The binder in this story covers a mostly helical patch of SKA complex subunit 1, from amniotes. One helix offers small alanines set among polar and aromatic side chains. Beside it lie the end of another helix with its adjoining loop, and hydrophobic residues from the strands.

The target sequence is: MRGRLTLAQINTTLQALHAAAASKYKILHQNPKSMPTAVCSLYHRFQEEETKETKGEIFVVEADLKEFTQLKMDKRFHTILNVLRHCQRVREVRGGRLVRYVLC

We start from this 119-residue nanobody: QVQLAETGGGLVQPGGARTLSCAASESIFSYGVIGWYRQAPGKPRELVAEINSNGRANYGDSLKGRFTISRDNAANTVNLQMNNLAPEDTALYYCNAWAMGRRRIEDYWGQGTQVTVSS

Predicted complex (target, then binder):
């Protein structure tokens, strides 16, 4: 029987969220004129994803997890996100076709 | 030390090699983007190399190919291997980390370790 979520699995997902945020906001802190083209594309995407509801917050989207971590975006990942939302460690902000995971 | 501690600096001959180590607290090491910056006298501080918790590395433009950054998960250190050192590599080398704090990304700096390449 496949077991329930472990603390280690939850911590791995939380670690990935924090790591993706650190990488994203490090890029946003830099001067886009000094970036390679691929990084500059990320910079502009990050700026375009900002909304009034996320201004001043630290957030990531699924694409950031794919870019900066080895985390798989499977059923377990989404189950863990529900746990993190229930525990108020993550808040979801939806707009357009995008879900933003605000770190709390 | 506080959050980040550098070791491995010192005097080295031109053409030589040296490895710098940055010991980080478990939380910084687990989540942060950790790297090395350097500052020579009268020059601005510049990125040498950085590495995220997934092992993705980024290098400064002028240092490509001579320096290698890596993670040692057993020791919670980020190491900078510097090869073929030249007098222009003489600088104070700083460990730096960007990590998620309580509600914001926080920027941590070590005290620095001097590398001097003798002429």
């Amino acid at each position: 029987m496949r077991g329930r979520l472990t603390l280690a699995q939850i911590n791995t997902t939380l670690q990935a969220l924090h790591a993706a945020a650190a990488s994203k906001y490090k890029i946003l802190h830099q001067n886009p004129k000094s970036m390679p083209t691929a990084v500059c594309s990320l910079y502009h995407r990050f700026q375009e994803e900002e909304t009034k509801e996320t201004k001043g917050e630290i957030f990531v989207v699924e694409a950031d997890l794919k870019e900066f971590t080895q985390l798989k975006m499977d059923k377990r990942f989404h189950t863990i996100l529900n746990v993190l939302r229930h525990c108020q460690r993550v808040r979801e902000v939806r707009g357009g076709r995008l879900v933003r995971y605000v770190l709390c | 030390q506080v959050q980040l501690a550098e070791t491995g600096g010192g005097l080295v001959q031109p053409g030589g090699a040296r490895t710098l180590s940055c010991a980080a607290s478990e939380s910084i090491f687990s989540y942060g983007v950790i790297g090395w910056y350097r500052q020579a006298p009268g020059k601005p501080r510049e990125l040498v190399a950085e590495i995220n918790s997934n092992g993705r590395a980024n290098y400064g433009d002028s240092l490509k190919g001579r320096f290698t950054i890596s993670r040692d998960n057993a020791a919670n250190t980020v190491n900078l291997q510097m090869n073929n050192l030249a007098p222009e590599d003489t600088a104070l080398y700083y460990c730096n980390a960007w990590a998620m704090g309580r509600r914001r990304i926080e920027d941590y700096w070590g005290q620095g370790t001097q590398v001097t390449v003798s002429s």

Numbering runs sequentially along each chain, without an antibody numbering scheme. Every structure here is a prediction, and every effect on binding is computed from those structures rather than measured.

At the outset, the binder's CDR1 lies along the target's Gln15, His18, Ala22 and Ser23. CDR2 reaches the target's Glu67 to Thr69, while CDR3 covers its Tyr25, Ile58 and Leu103. The target's Lys26 is held by the binder's Tyr37 and Glu50. Each step mutates the best design so far, the incumbent, and is compared with it. Mutations always refer to the binder.

## Step 1: S53N and W98F

With S53N in CDR2 and W98F in CDR3, predicted binding is unchanged. Asn53 grazes the target's Ala19 just as serine does, and Phe98 rests on the same target residues as tryptophan: Tyr25, Lys26 and His29. One aromatic ring seems to stand in for another, and we keep the starting design.

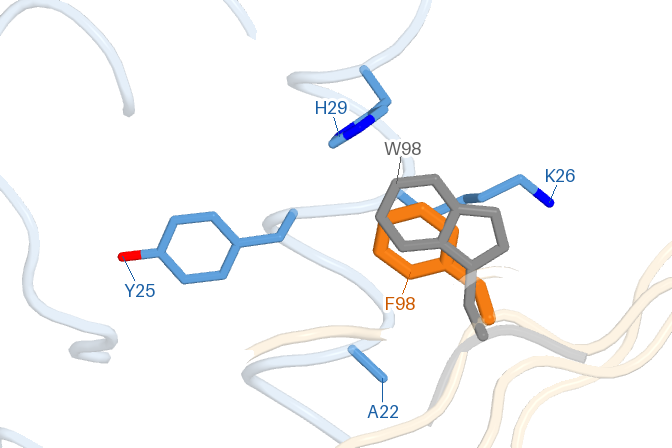
W98F beside the target's Tyr25, Lys26 and His29, with the old side chain gray, the new one orange and target residues blue. Each close-up shows one of several predicted models, with close polar atoms joined by dashes; some don't hold up in repeat predictions, and the text doesn't count them.

## Step 2: S53D

S53D alone is expected to give a weaker binder. Aspartate only brushes the target's Ala19 and Phe68. The binder's Arg103 gains contact with the target's Cys104, but Arg56 loses its hydrogen bond to the target's Glu67 backbone. A negative charge may be unwelcome beside these nonpolar residues.

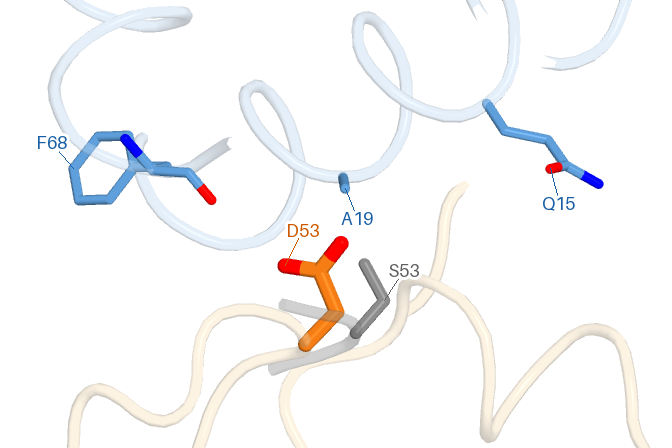
S53D near the target's Gln15, Ala19 and Phe68.

## Step 3: S30T and M100R

The pair S30T and M100R is strongly disfavored by the calculation, which finds no reliable pose. In the incumbent, Ser30 hydrogen-bonds through its backbone to the target's Gln15, and Met100 lies against the target's His18, Ile58 and Leu103. Putting a charge on that largely hydrophobic patch is the likelier problem, though the two mutations aren't separated.

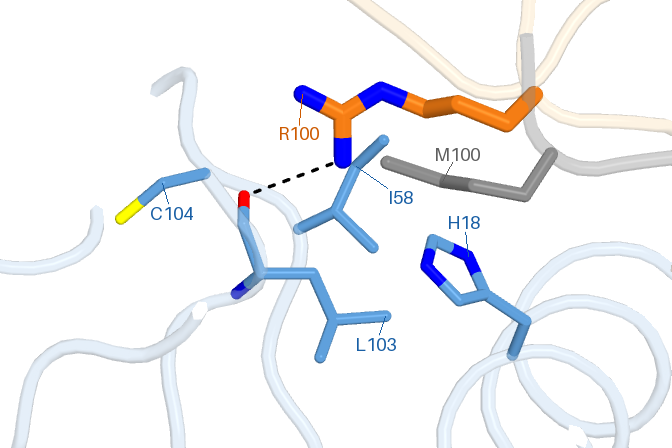
M100R with the target's His18, Ile58, Leu103 and Cys104.

## Step 4: R104W

R104W, in CDR3, sharply reduces predicted binding. The complex can no longer be placed with confidence, yet the original arginine hardly reaches the target's Ile58. So slight a contact doesn't explain the loss.

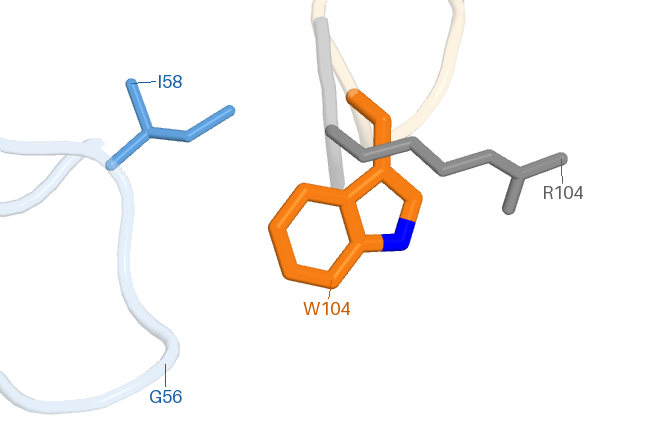
R104W near the target's Gly56 and Ile58.

## Step 5: V33W and I105W

Two tryptophans, V33W and I105W, give what is expected to be a much weaker binder, with no dependable pose. In the incumbent, Val33 sits on the target's Ala22 and Ser23, and Ile105 on its Tyr25. Either site may lack room for so large a ring.

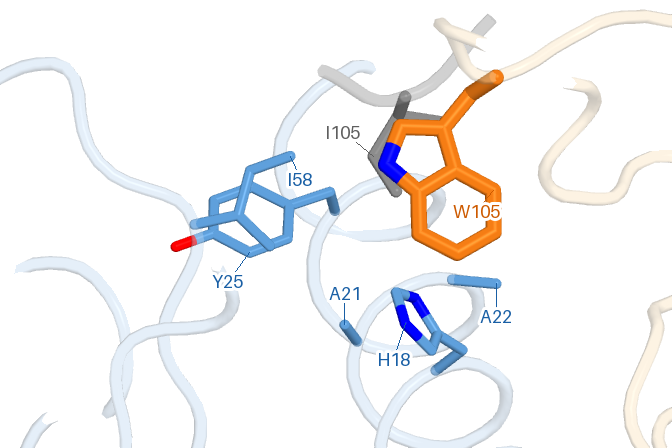
I105W beside the target's Ala21, Ala22, Tyr25 and Ile58.

## Step 6: W98T

With W98T, predicted binding is greatly improved, and we have a new incumbent. Tryptophan spans the target's Tyr25, Lys26 and His29, whereas threonine touches only Lys26.

Meanwhile the binder's Tyr31 gains a hydrogen bond to the target's Gln15, Tyr37 packs against its Lys26, and Ile105 reaches its Ile58. Tyr31 also leaves the target's His18, and Arg56 gives up its backbone hydrogen bond. Plausibly, removing a bulky ring lets the surrounding residues settle better against the target.

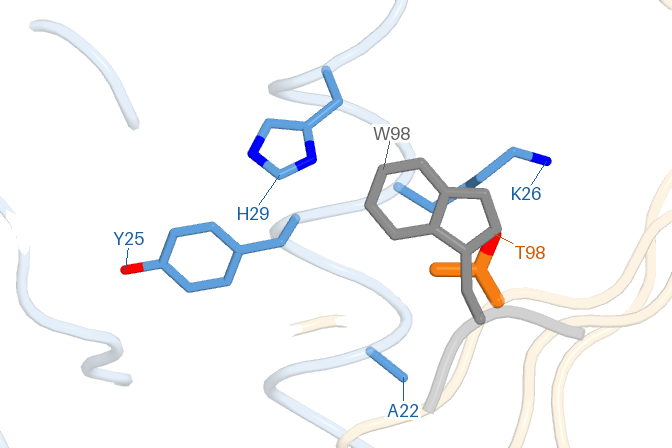
W98T with the target's Ala22, Tyr25, Lys26 and His29.

## Step 7: S30R

S30R makes no real difference to predicted binding. In this incumbent, Ser30 has no consistent contact with the target, and arginine finds none either. Serine stays.

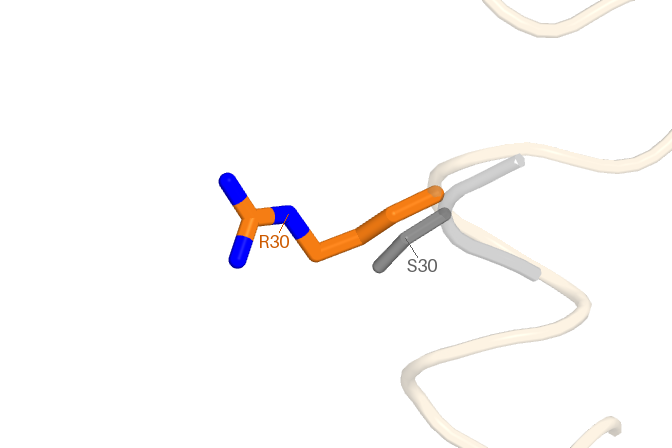
S30R, with no target residue close enough to be drawn.

## Step 8: N54D and R103L

The calculation heavily disfavors N54D with R103L, and yields no trustworthy pose. The incumbent's Asn54 packs against the target's Phe68 and Thr69 and hydrogen-bonds to the Phe68 backbone, while Arg103 only skims the target's Ile58 and Cys104. Aspartate lacks the amide hydrogen-bond donor and brings a negative charge near the target's Glu67. That could be the cause, but R103L may contribute.

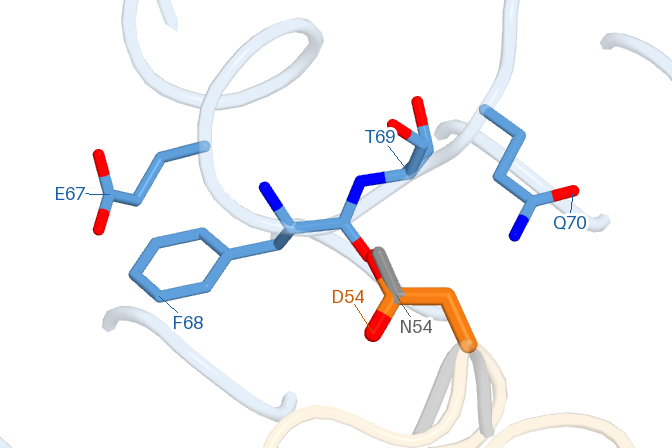
N54D, with the variant laid onto the earlier design's pose, beside the target's Glu67, Phe68, Thr69 and Gln70.

## Step 9: Y31T and M100Y

Y31T with M100Y is expected to be a stronger binder, and both are carried forward. Thr31 gives up tyrosine's hydrogen bond to the target's Gln15, but nestles against Gln15, His18 and Ala19 together. Tyr100 covers the same target residues as methionine, His18, Ile58 and Leu103, now with a flat ring. The binder's Tyr37 loses its packing on the target's Lys26. Both new side chains may fit better, but we can't divide the credit.

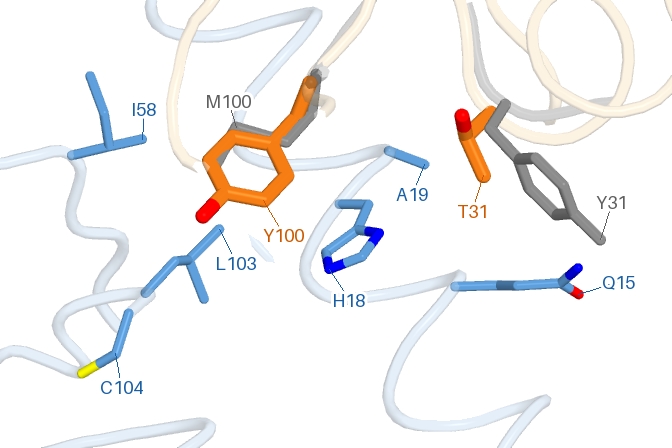
M100Y and Y31T with the target's Gln15, His18, Ala19, Ile58 and Leu103.

## Step 10: Y100I

Y100I reduces predicted binding. Isoleucine keeps the target's His18 and Ile58, but trades Leu103 for Ala21 and Ala22. The binder's Ile105 in turn loses its hold on the target's Ala21 and Ile58. The shorter, branched side chain seems to intrude on its neighbor's place, so tyrosine remains.

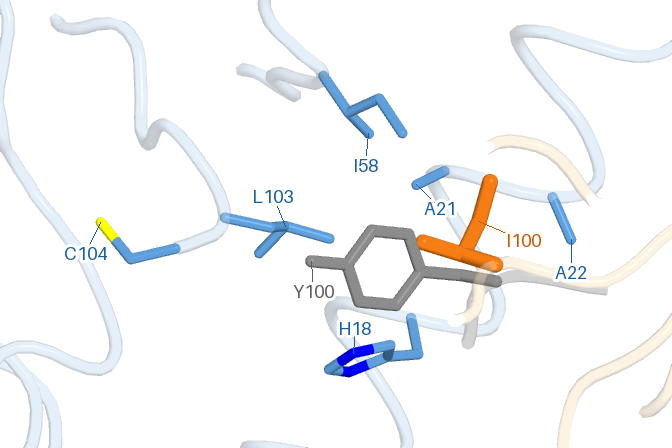
Y100I among the target's His18, Ala21, Ala22, Ile58 and Leu103.

## Step 11: Y100L

Y100L is also disfavored by the calculation. Leucine reaches the same target residues as tyrosine, His18, Ile58 and Leu103, though the binder's Ile105 again loses the target's Ala21. Taken with step 10, this suggests that a broad ring fills the site better than a branched aliphatic side chain.

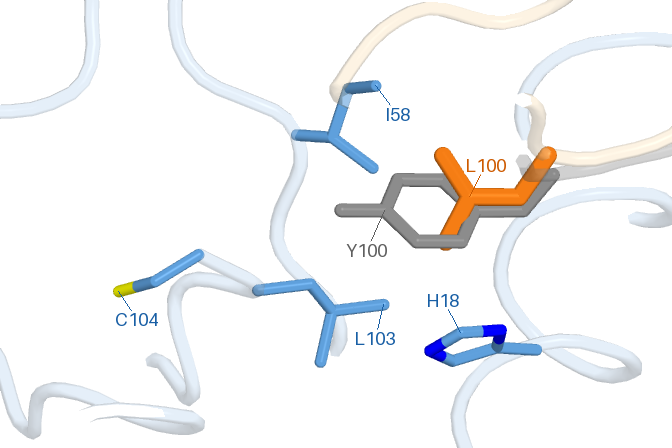
Y100L against the target's His18, Ile58 and Leu103.

## Step 12: N52I and S53V

Together, N52I and S53V improve predicted binding, and this design becomes the incumbent. Asn52's hydrogen bonds to the target's Ser23 and Phe68 backbone give way to isoleucine packing on Phe68. Where serine barely meets the target's Ala19, Val53 presses against both Ala19 and Thr69.

The binder's Val33 also gains the target's Lys26, and Asn54 gains a hydrogen bond to the Glu67 backbone, while Arg56 leaves the target's Phe68. Hydrophobic contact appears to repay the lost hydrogen bonds, although neither mutation is tested alone.

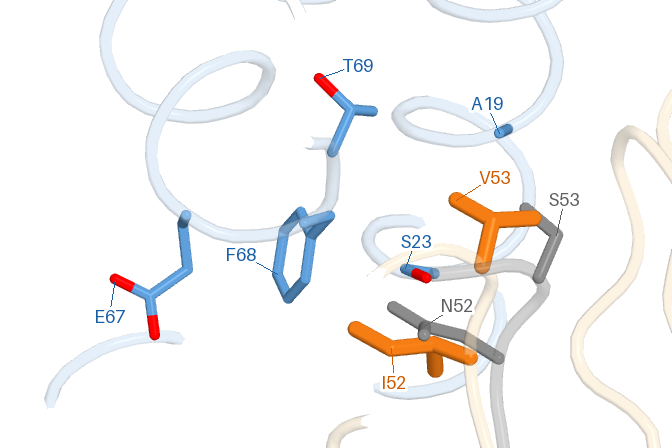
N52I and S53V with the target's Ala19, Ser23, Phe68 and Thr69.

## Step 13: S30N and T31F

Predicted binding is greatly reduced by S30N with T31F. Asn30, like serine, only grazes the target's Gln15. Phe31 keeps the target's Gln15 and His18 but loses Ala19, and the binder's Val53 comes away from the target's Thr69. A ring at position 31 may keep the binder from sitting close to the helix.

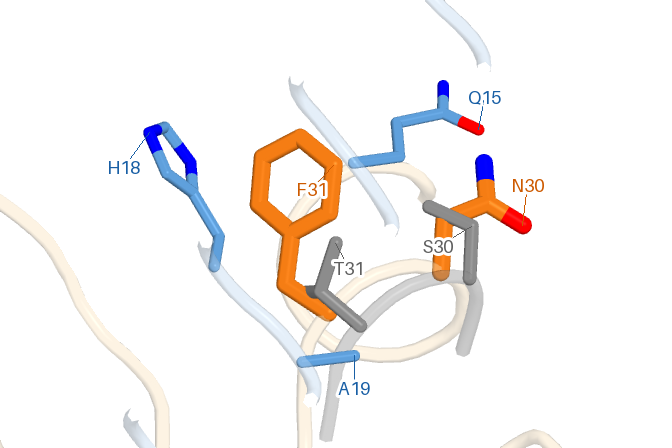
T31F and S30N beside the target's Gln15, His18 and Ala19.

## Step 14: S30L

S30L is neither favored nor disfavored by the calculation. Leucine makes fuller contact with the target's Gln15 than serine does, but this peripheral packing apparently adds little. The incumbent stands.

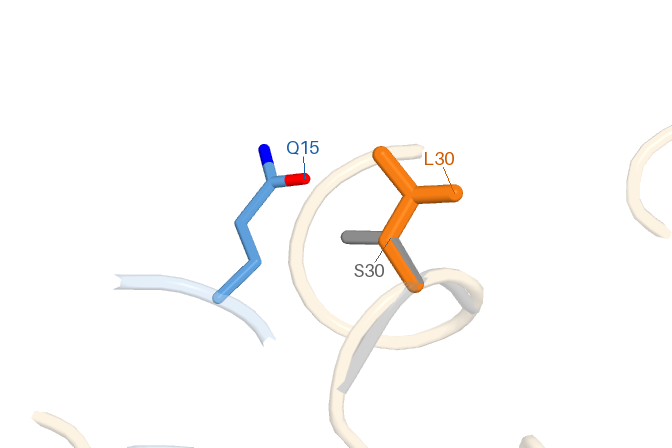
S30L next to the target's Gln15.

## Step 15: I52E and I105G

I52E with I105G is expected to be a far weaker binder. Glu52 exchanges packing on the target's Phe68 for contact and a hydrogen bond with its Ser23. Glycine abandons isoleucine's contacts with the target's Ala21, Tyr25 and Ile58.

The binder's Tyr100 makes new contacts with the helix, but Thr31 loses the target's Ala19, Val33 loses its Ser23, and Tyr37 no longer hydrogen-bonds to its Lys26. Removing two hydrophobic supports at once probably unsettles the whole interface.

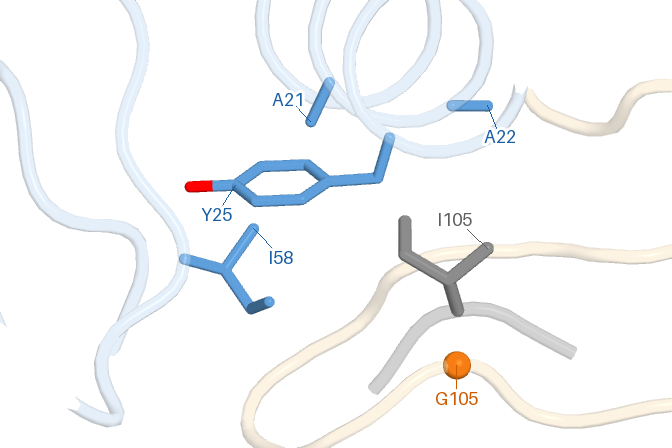
I105G with the target's Ala21, Ala22, Tyr25 and Ile58.

## Step 16: T31L and R104M

With T31L and R104M, predicted binding is reduced. Leu31 retains the target's Gln15 but loses His18 and Ala19, while Met104, like arginine, scarcely contacts the target's Ile58. The visible loss is at position 31, which again suggests that compact threonine fits best, though R104M may play a part.

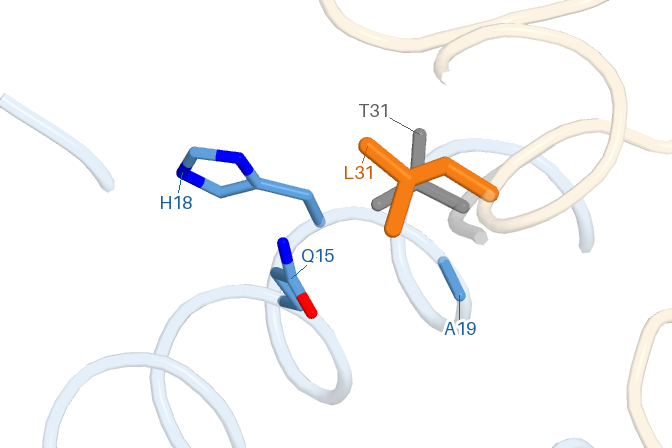
T31L beside the target's Gln15, His18 and Ala19.

## Step 17: T98D and Y100K

The combination of T98D and Y100K is strongly disfavored by the calculation. Asp98 keeps threonine's contact with the target's Lys26 and adds a salt bridge, but Lys100 retains only the target's Ile58, losing His18 and Leu103. The binder's Thr31, Asn54 and Arg103 each shed a contact too. As in step 3, a positive charge at position 100 is a likely culprit, and the new salt bridge doesn't rescue the pair.

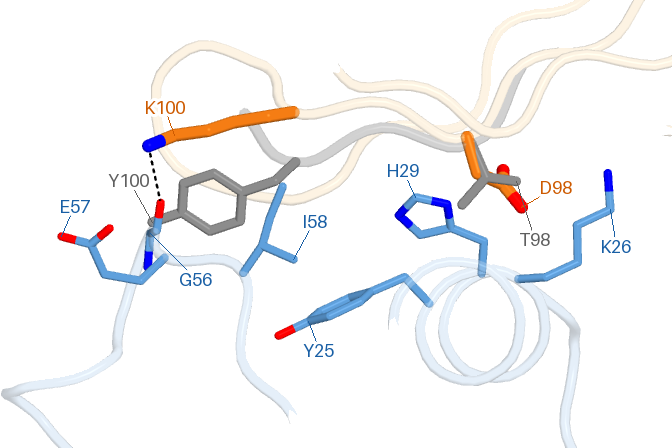
Y100K and T98D, with the old binder laid onto the new pose, near the target's Tyr25, Lys26, His29 and Ile58.

## Step 18: R56G and Y100F

R56G with Y100F leaves predicted binding essentially unchanged. Glycine forfeits arginine's salt bridge and backbone hydrogen bond with the target's Glu67, while Phe100 preserves the packing on its His18, Ile58 and Leu103. Unless the mutations offset each other, neither Arg56 nor the tyrosine hydroxyl seems essential. We keep the incumbent.

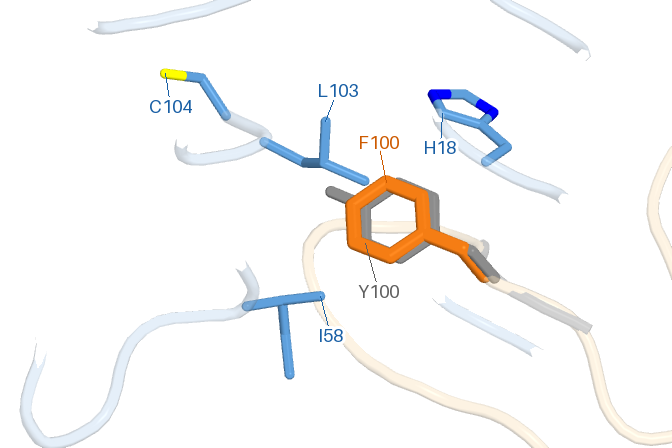
Y100F against the target's His18, Ile58 and Leu103.

## What this target wants

The best design overall comes from step 12 and carries Y31T, N52I, S53V, W98T and M100Y. Its interface is modelled with confidence, and its predicted binding is greatly improved over the start.

Its sequence is: QVQLAETGGGLVQPGGARTLSCAASESIFSTGVIGWYRQAPGKPRELVAEIIVNGRANYGDSLKGRFTISRDNAANTVNLQMNNLAPEDTALYYCNATAYGRRRIEDYWGQGTQVTVSS

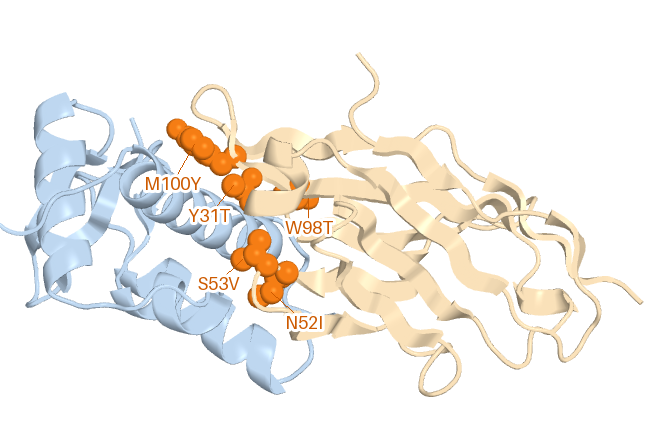
The final complex, with the target pale blue, the binder pale orange and side chains that differ from the start shown as orange spheres.

Along the target's helix, the predictions favor compact binder residues: Thr31 against Gln15, His18 and Ala19, Val33 against Ala22 and Ser23, and Thr98 beside Lys26. That lysine keeps polar partners in the binder's Tyr37, Glu50 and Asn96, although none of these is tested by mutation.

Over the target's His18, Ile58 and Leu103, the predictions favor an aromatic ring at binder position 100, with Ile105 alongside covering the target's Ala21, Tyr25 and Ile58. Near the target's Ala19, Phe68 and Thr69, they favor the hydrophobic pair Ile52 and Val53, with Asn54 hydrogen-bonding to the target's backbone. Binder position 30 looks tolerant, and Arg56 may be dispensable.

They argue against a ring at binder position 98, isoleucine or leucine at 100, aspartate at 53 and tryptophan at 104. Less certainly, because these come from paired mutations, they argue against bulk at 31 or 33, tryptophan or glycine at 105, a positive charge at 100, and acids at 52 or 54. Overall, the predictions favor close, mostly uncharged packing, with each side chain sized to its site.